The target is a bacterial 6-carboxy-5,6,7,8-tetrahydropterin synthase.

Target sequence: MFEIKVTEQFCASHQLRGHDGRCENLHGHNWQVDVAAESRELDKIGVVVDFEEVKRTLHDILEEFDHRNLNDCPPFDNGKNPTAELLAEHIYASLEKAFGAGRFRFTSVTVWETKDACATYRP

Starting nanobody, numbered sequentially along the chain: QVQLVESGGGLVQAGGSLRLSCAASGFTFGIISTAWYRQAPGKEREWVAAIRTSDDYTRYADSVKGRFTISRDNAKNTVYLQMNSLKPEDTAVYYCNVMKQVDDFYLDVYWGQGTQVTVSA

Co-folded model of the target and the binder:
Amino acid sequence: MFEIKVTEQFCASHQLRGHDGRCENLHGHNWQVDVAAESRELDKIGVVVDFEEVKRTLHDILEEFDHRNLNDCPPFDNGKNPTAELLAEHIYASLEKAFGAGRFRFTSVTVWETKDACATYRP
Amino acid sequence: QVQLVESGGGLVQAGGSLRLSCAASGFTFGIISTAWYRQAPGKEREWVAAIRTSDDYTRYADSVKGRFTISRDNAKNTVYLQMNSLKPEDTAVYYCNVMKQVDDFYLDVYWGQGTQVTVSA
């Protein structure tokens, strides 16, 4: 089994609605996104998937959020809280849609709000 | 005192050009991102373009790509939006938006007052 990981970054603000009904202050983060993929078999040139292809696709997905308020971007524009957990799940779904079924599979998306706090989505 | 002042708006004929400015003052800790948004009457505010301070990486909404250019003058702490080949659809109030590093964990978000751009047929 072989695993690869690629990383991209973006900058965005968000506002979360708390359990006590308080609207949290609008604030931003330098977000980091780690994506893992795996395969039992390598392709003809010996890779799971091209790093640059995954990074480019991930970059394109994150461009919809970059320098924006997440609360204004689908799927968070309908009252769904733009948490690191839900962002990770959304990015995973977007990657699966972009690559489809094949020899390799994505295994996780990890979203870091700060350098010491993250959330991971695994299907 | 943190302040963003937009300028450069006005009335222009279709096909014309304008250059918007966003001058930032009172920021004691570095700006990491500046963006332009616009809001037409009866519509939601939409993102137009952004520039990252660290390396001047730029991004544009599809509707303005190839016509608008965002740039930064570090010496003047000012970000520009050069708008060429203007269309009536570009008519809106244009807002400057800044994300500023507050501490190791958070960015603060600031908005300017807006500048009107009107493009006549």

Every structure and binding effect described here is predicted by computer rather than measured in a laboratory.

## Step 1: Met99 to Leu

Q: The binder's Met99, in CDR3, packs against the target's Ala12, Ser13 and His67. What happens with the shorter, branched Leu?

A: The mutation is predicted to leave the stability of the complex about the same. Leu keeps only the Ala12 contact, while the binder's Tyr37 gains a hydrogen bond to the target's Asn69 backbone. Losses and gains may cancel. The starting design remains the template for the next mutation.

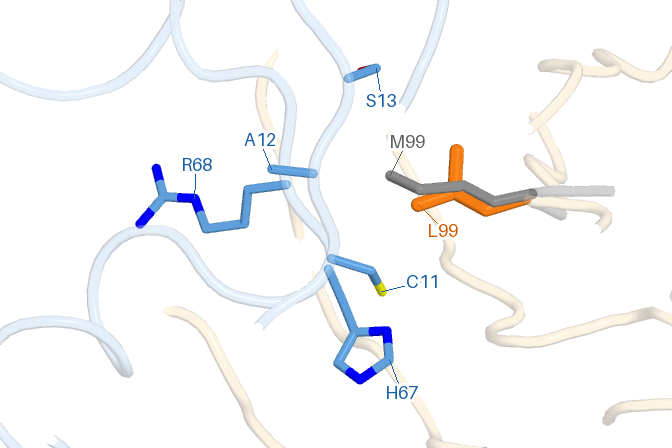
Met99 to Leu beside target residues Cys11, Ala12, Ser13, His67 and Arg68, with the old side chain gray, the new one orange and the target blue. The close-ups each come from a single predicted structure, whose polar contacts are dashed; only those that persist from model to model count as bonds in the text.

## Step 2: Arg52 to Ile

Q: Arg52, in CDR2, packs against the target's His67. What does trading its long, charged side chain for Ile do?

A: This is predicted to stabilize the complex, and Ile52 joins the template. Ile still packs on His67, and a compact nonpolar group may suit that ring without the cost of burying a charge. The binder's Tyr37 also reaches the target's Asn69 and Asp72, while its Tyr57 and Phe105 each lose a hydrogen bond, so the effect may extend beyond one site.

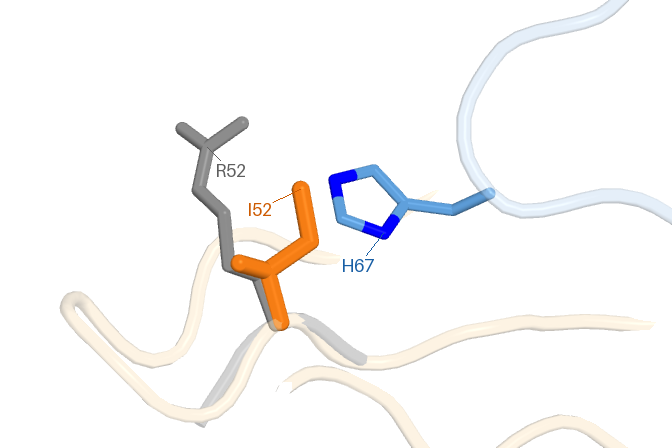
Arg52 to Ile at the target's His67, with the old binder laid onto the new pose.

## Step 3: Met99 to Leu, with Ile52

Q: Met99 now lies against the target's Ala12, His67 and Arg68. How does Leu fare in this setting?

A: Here the prediction is a more stable complex, so Leu99 is carried forward. Leu packs on His67, and the binder's Arg59 forms a salt bridge with the target's Glu63. The less flexible Leu may fit better once Ile52 shares the same histidine. A mutation's value can depend on its neighbours.

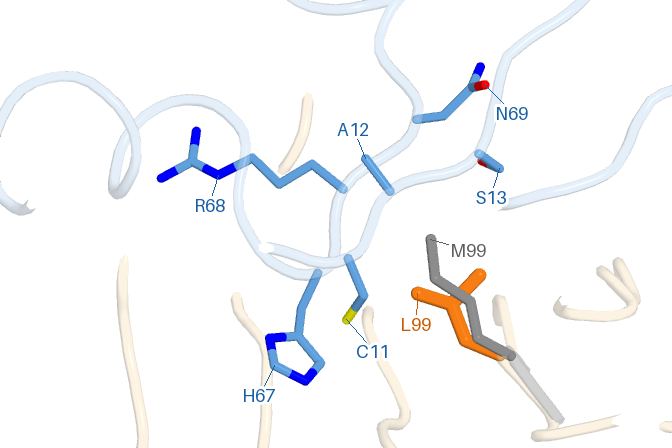
Met99 to Leu among target residues Cys11, Ala12, Ser13, His67, Arg68 and Asn69.

## Step 4: Tyr57 to Lys

Q: Tyr57, in CDR2, only grazes the target's Glu63. What comes of placing a positively charged Lys near that acid?

A: Predicted stability hardly moves, and the template keeps Tyr57. Lys finds no lasting partner, and the binder's Arg59 loses its salt bridge to Glu63. A flexible, charged side chain may be just as well off in water.

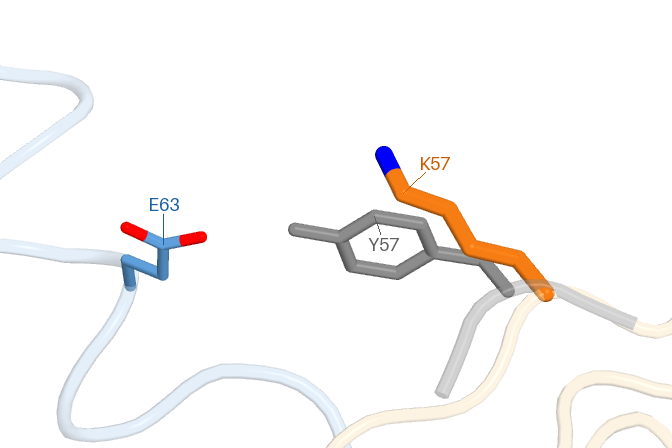
Tyr57 to Lys near the target's Glu63.

## Step 5: Val109 to Arg

Q: Val109, in CDR3, packs against the target's Ser13, Leu26 and His27. What if it becomes Arg?

A: The mutation is predicted to destabilize the complex severely, and Val109 stays. The binder has no reliable modelled placement, so no contacts can explain the loss. Perhaps this template cannot arrange itself around the long, charged side chain.

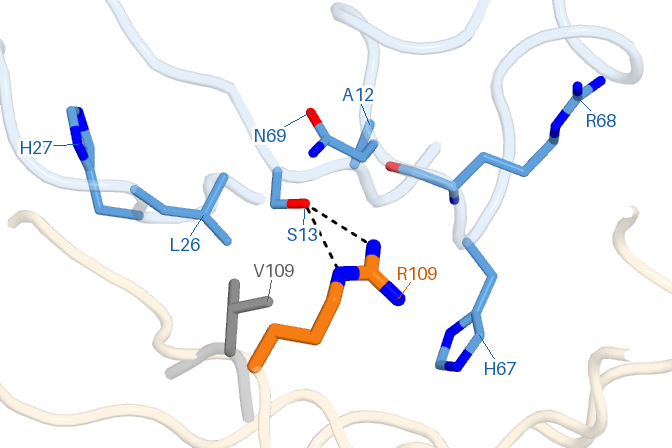
Val109 to Arg with target residues Ala12, Ser13, Leu26, His27, His67, Arg68 and Asn69.

## Step 6: Phe105 to Asn

Q: Phe105, in CDR3, rests on the target's Thr114 and Lys115, and its backbone hydrogen-bonds to that of the target's Asn30. What does a small, polar Asn do here?

A: The complex is predicted to be about as stable as before, so the template is unchanged. Asn still packs on Thr114 and hydrogen-bonds to the Lys115 backbone, while its own backbone bonds to the target's His29. Polar contacts seem able to stand in for the ring.

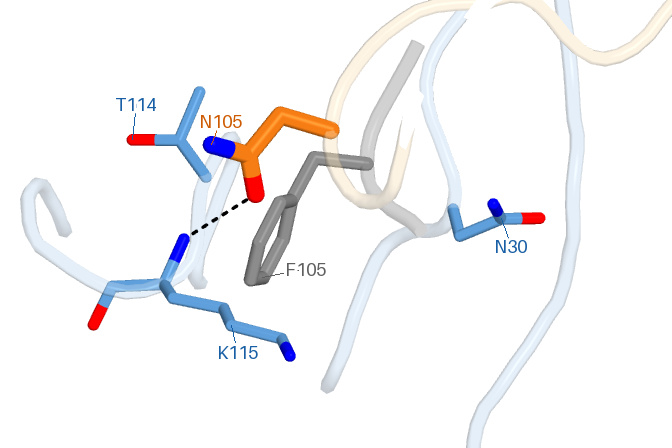
Phe105 to Asn beside target residues Asn30, Thr114 and Lys115.

## Step 7: Ile32 to Ala

Q: Ile32, in CDR1, packs against the target's Cys11. What follows from trimming it to Ala?

A: The predicted effect is neutral, and Ile32 is retained. Ala leaves Cys11 and just brushes the target's His67, to which the binder's Ser33 gains a hydrogen bond. Either the Cys11 contact is worth little or the new bond makes up for it.

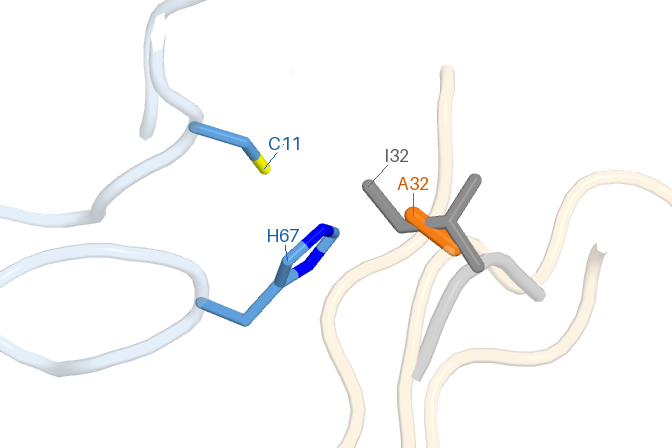
Ile32 to Ala near the target's Cys11 and His67.

## Step 8: Tyr106 to Asn

Q: Tyr106, in CDR3, lies against the target's His29 and Thr114. How does Asn compare?

A: Little change in stability is predicted, and the template keeps Tyr106. Asn replaces the packing with a hydrogen bond to His29. Histidine is both aromatic and polar, which may let it accept either partner.

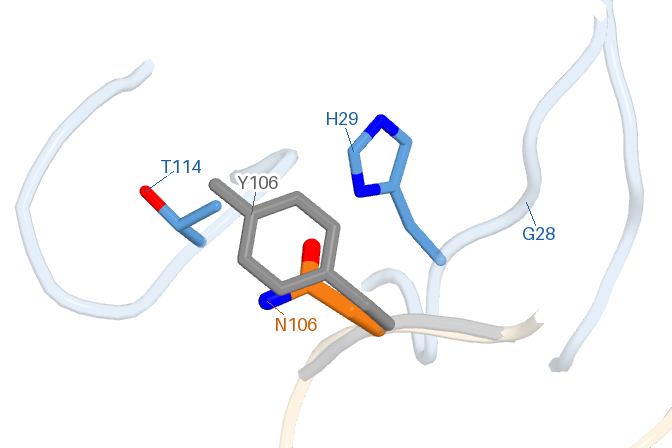
Tyr106 to Asn beside target residues Gly28, His29 and Thr114.

## Step 9: Ile52 to Val, Phe105 to Ile, Tyr106 to Arg

Q: On the target, Ile52 touches His67, Phe105 touches Asn30, Thr114 and Lys115, and Tyr106 touches His29 and Thr114. What if they become Val, Ile and Arg together?

A: The trio is predicted to destabilize the complex and is dropped. Val52 still meets His67, but Ile105 keeps only Thr114, and Arg106 merely skims the target's Gly28. The weakened CDR3 contacts may outweigh a new salt bridge from the binder's Asp104 to the target's Lys115, though no single mutation can be blamed.

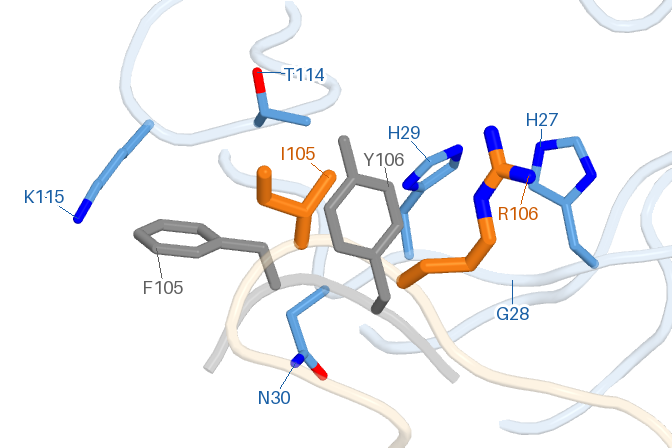
Phe105 to Ile and Tyr106 to Arg with target residues His27, Gly28, His29, Asn30, Thr114 and Lys115.

## Step 10: Val109 to Ser

Q: Val109 still packs on the target's Ser13, Leu26 and His27. What about a small, polar Ser?

A: A less stable complex is predicted, so Val109 remains. Ser holds on to Leu26 alone and is probably too small to span the patch. New packing between the binder's Trp111 and the target's Asn69 does not appear to compensate.

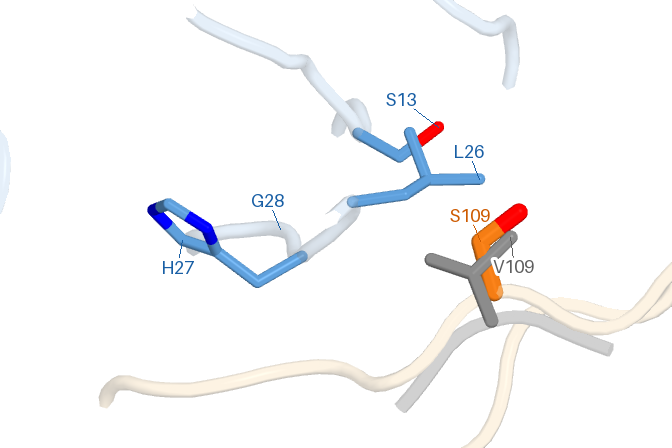
Val109 to Ser beside target residues Ser13, Leu26, His27 and Gly28.

## Step 11: Ile32 to Arg, Ser33 to Ala, Phe105 to Ile

Q: Ile32 contacts the target's Cys11, Ser33 its His67, and Phe105 its Asn30, Thr114 and Lys115. What do Arg, Ala and Ile do in their places?

A: Together they are predicted to destabilize the complex greatly, and none is kept. No dependable arrangement emerges, leaving the cause open. A charge beside Cys11 or the loss of the Ser33 hydroxyl could contribute. Ile105 was also in the unfavorable set of step 9, but it has not been tested alone.

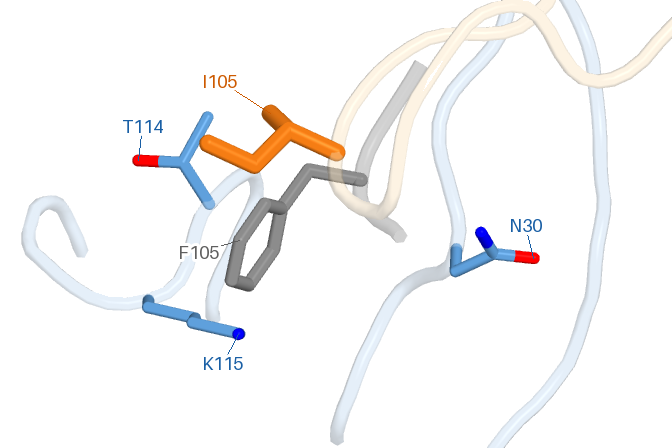
Phe105 to Ile near target residues Asn30, Thr114 and Lys115.

## Step 12: Ile32 to Leu, Arg59 to Lys, Val109 to Arg

Q: Ile32 packs on the target's Cys11, Arg59 in CDR2 pairs with its Glu63, and Val109 covers its Ser13, Leu26 and His27. What happens with Leu, Lys and Arg, respectively?

A: This combination is predicted to stabilize the complex, and all three mutations enter the template. Leu32 stays on Cys11. Lys59 keeps the salt bridge and adds hydrogen bonds to the target's backbone at Glu63 and Asp66. Arg109 packs on Ser13 and Leu26, and hydrogen-bonds to Ser13 and to the target's backbone at His67 and Arg68. The binder's Tyr37 and Arg45 lose contact with the target's Asp72.

Arg109 alone was strongly unfavorable in step 5, so its companions may allow a fit in which its polar tip finds partners. The credit belongs to the set.

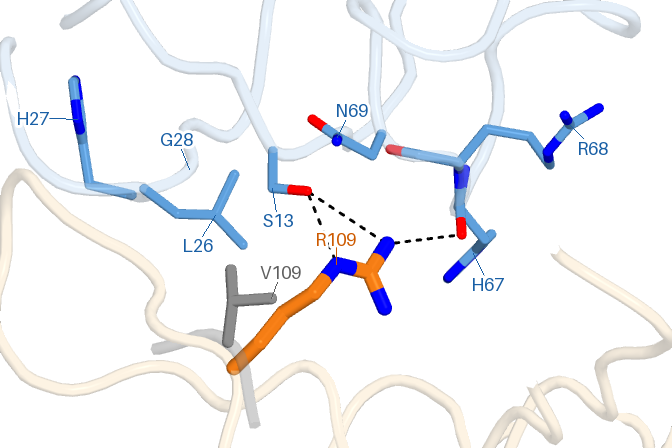
Val109 to Arg among target residues Ser13, Leu26, His27, Gly28, His67, Arg68 and Asn69.

## Step 13: Asp108 to Tyr

Q: Asp108, in CDR3, lightly touches the target's Leu26 and His27. What does an aromatic Tyr bring?

A: It is predicted to destabilize the complex, and Asp108 stays. Tyr makes only glancing contact with Leu26. The contacts do not explain the decline, though Asp may help the loop hold its shape.

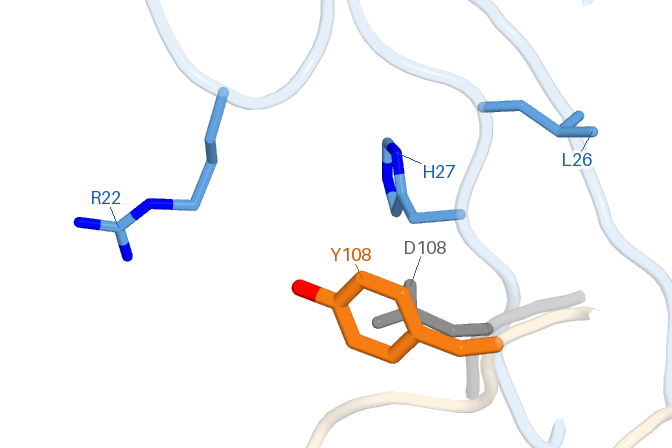
Asp108 to Tyr near target residues Arg22, Leu26 and His27.

## Step 14: Leu99 to Phe

Q: Leu99 now sits loosely among the target's Cys11, Ala12, Ser13 and His67. What is the effect of the larger Phe?

A: The prediction is a sharply destabilized complex with no trustworthy binding position, so Leu99 is kept. A space that accepts Met or Leu may be too tight for a rigid ring. Light contact need not mean spare room.

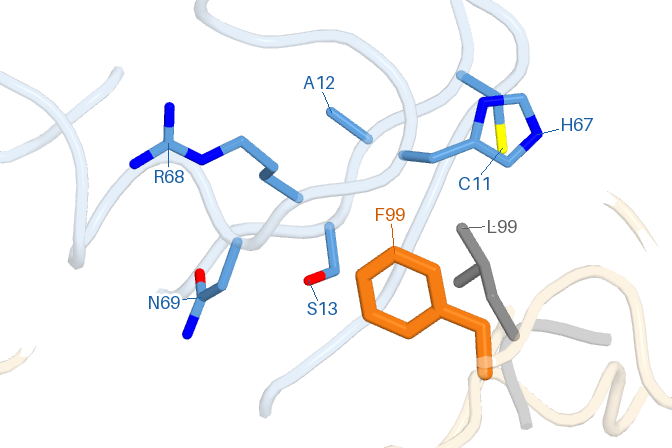
Leu99 to Phe among target residues Cys11, Ala12, Ser13, His67, Arg68 and Asn69.

## Step 15: Val102 to Arg

Q: Val102, in CDR3, has no persistent contact with the target. What changes with the longer reach of Arg?

A: The mutation is predicted to destabilize the complex, and the template keeps Val102. Arg only brushes the target's His27, which does not account for the loss. Repulsion from the target's nearby Arg22 is one possibility.

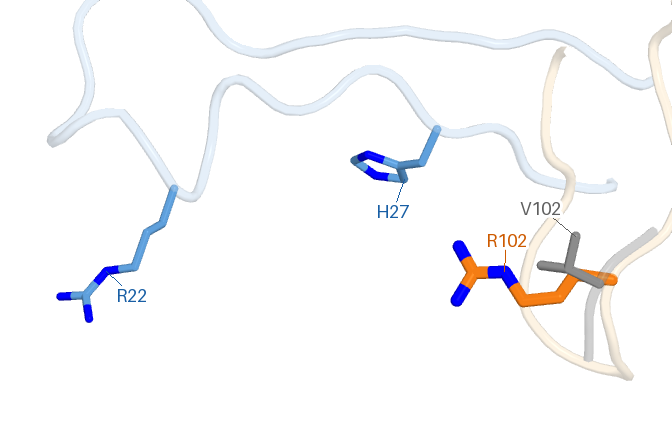
Val102 to Arg near the target's Arg22 and His27.

## What this target wants from a binder

The best design is the template from step 12, carrying Leu32, Ile52, Lys59, Leu99 and Arg109. Its interface is modelled with confidence, and its complex is predicted to be far more stable than the starting one.

Final sequence: QVQLVESGGGLVQAGGSLRLSCAASGFTFGILSTAWYRQAPGKEREWVAAIITSDDYTKYADSVKGRFTISRDNAKNTVYLQMNSLKPEDTAVYYCNVLKQVDDFYLDRYWGQGTQVTVSA

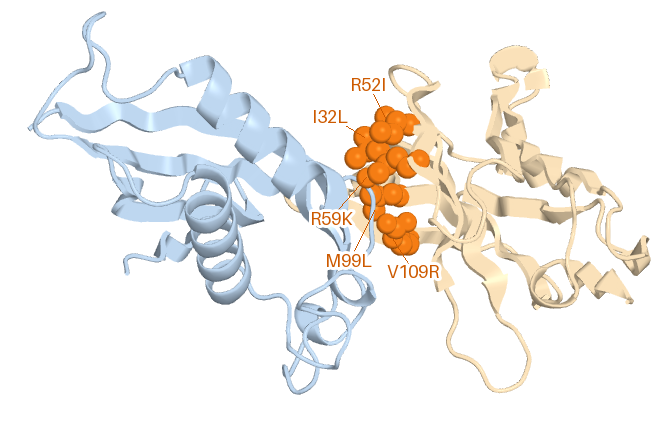
The whole final complex, with the target pale blue, the binder pale orange and the side chains that differ from the start as orange spheres.

The predictions favor surrounding the target's His67 with modestly sized side chains: nonpolar Ile52, hydrogen-bonding Ser33 and, close by, Leu99. The binder's Leu32 covers the target's Cys11, although Ala was tolerated there, and its Trp47, never varied, rests on the target's Arg68. The target's Glu63 is met by a positive residue at binder position 59, with a hydrogen bond from Tyr57.

In CDR3, Gln101 and the backbones of Phe105 and Leu107 hydrogen-bond to the target's strand from Gly28 to Asn30. Binder positions 105 and 106 each accept an aromatic ring or Asn. Position 109 appears to need enough size to cover the target's Ser13 and Leu26, with Arg favored only in the company of Leu32 and Lys59.

The predictions argue against Phe at binder position 99, Ser or an unaccompanied Arg at 109, Tyr at 108 and Arg at 102, as well as both combinations containing Ile105. On this target, added bulk or charge seems to pay only where it has both room and partners.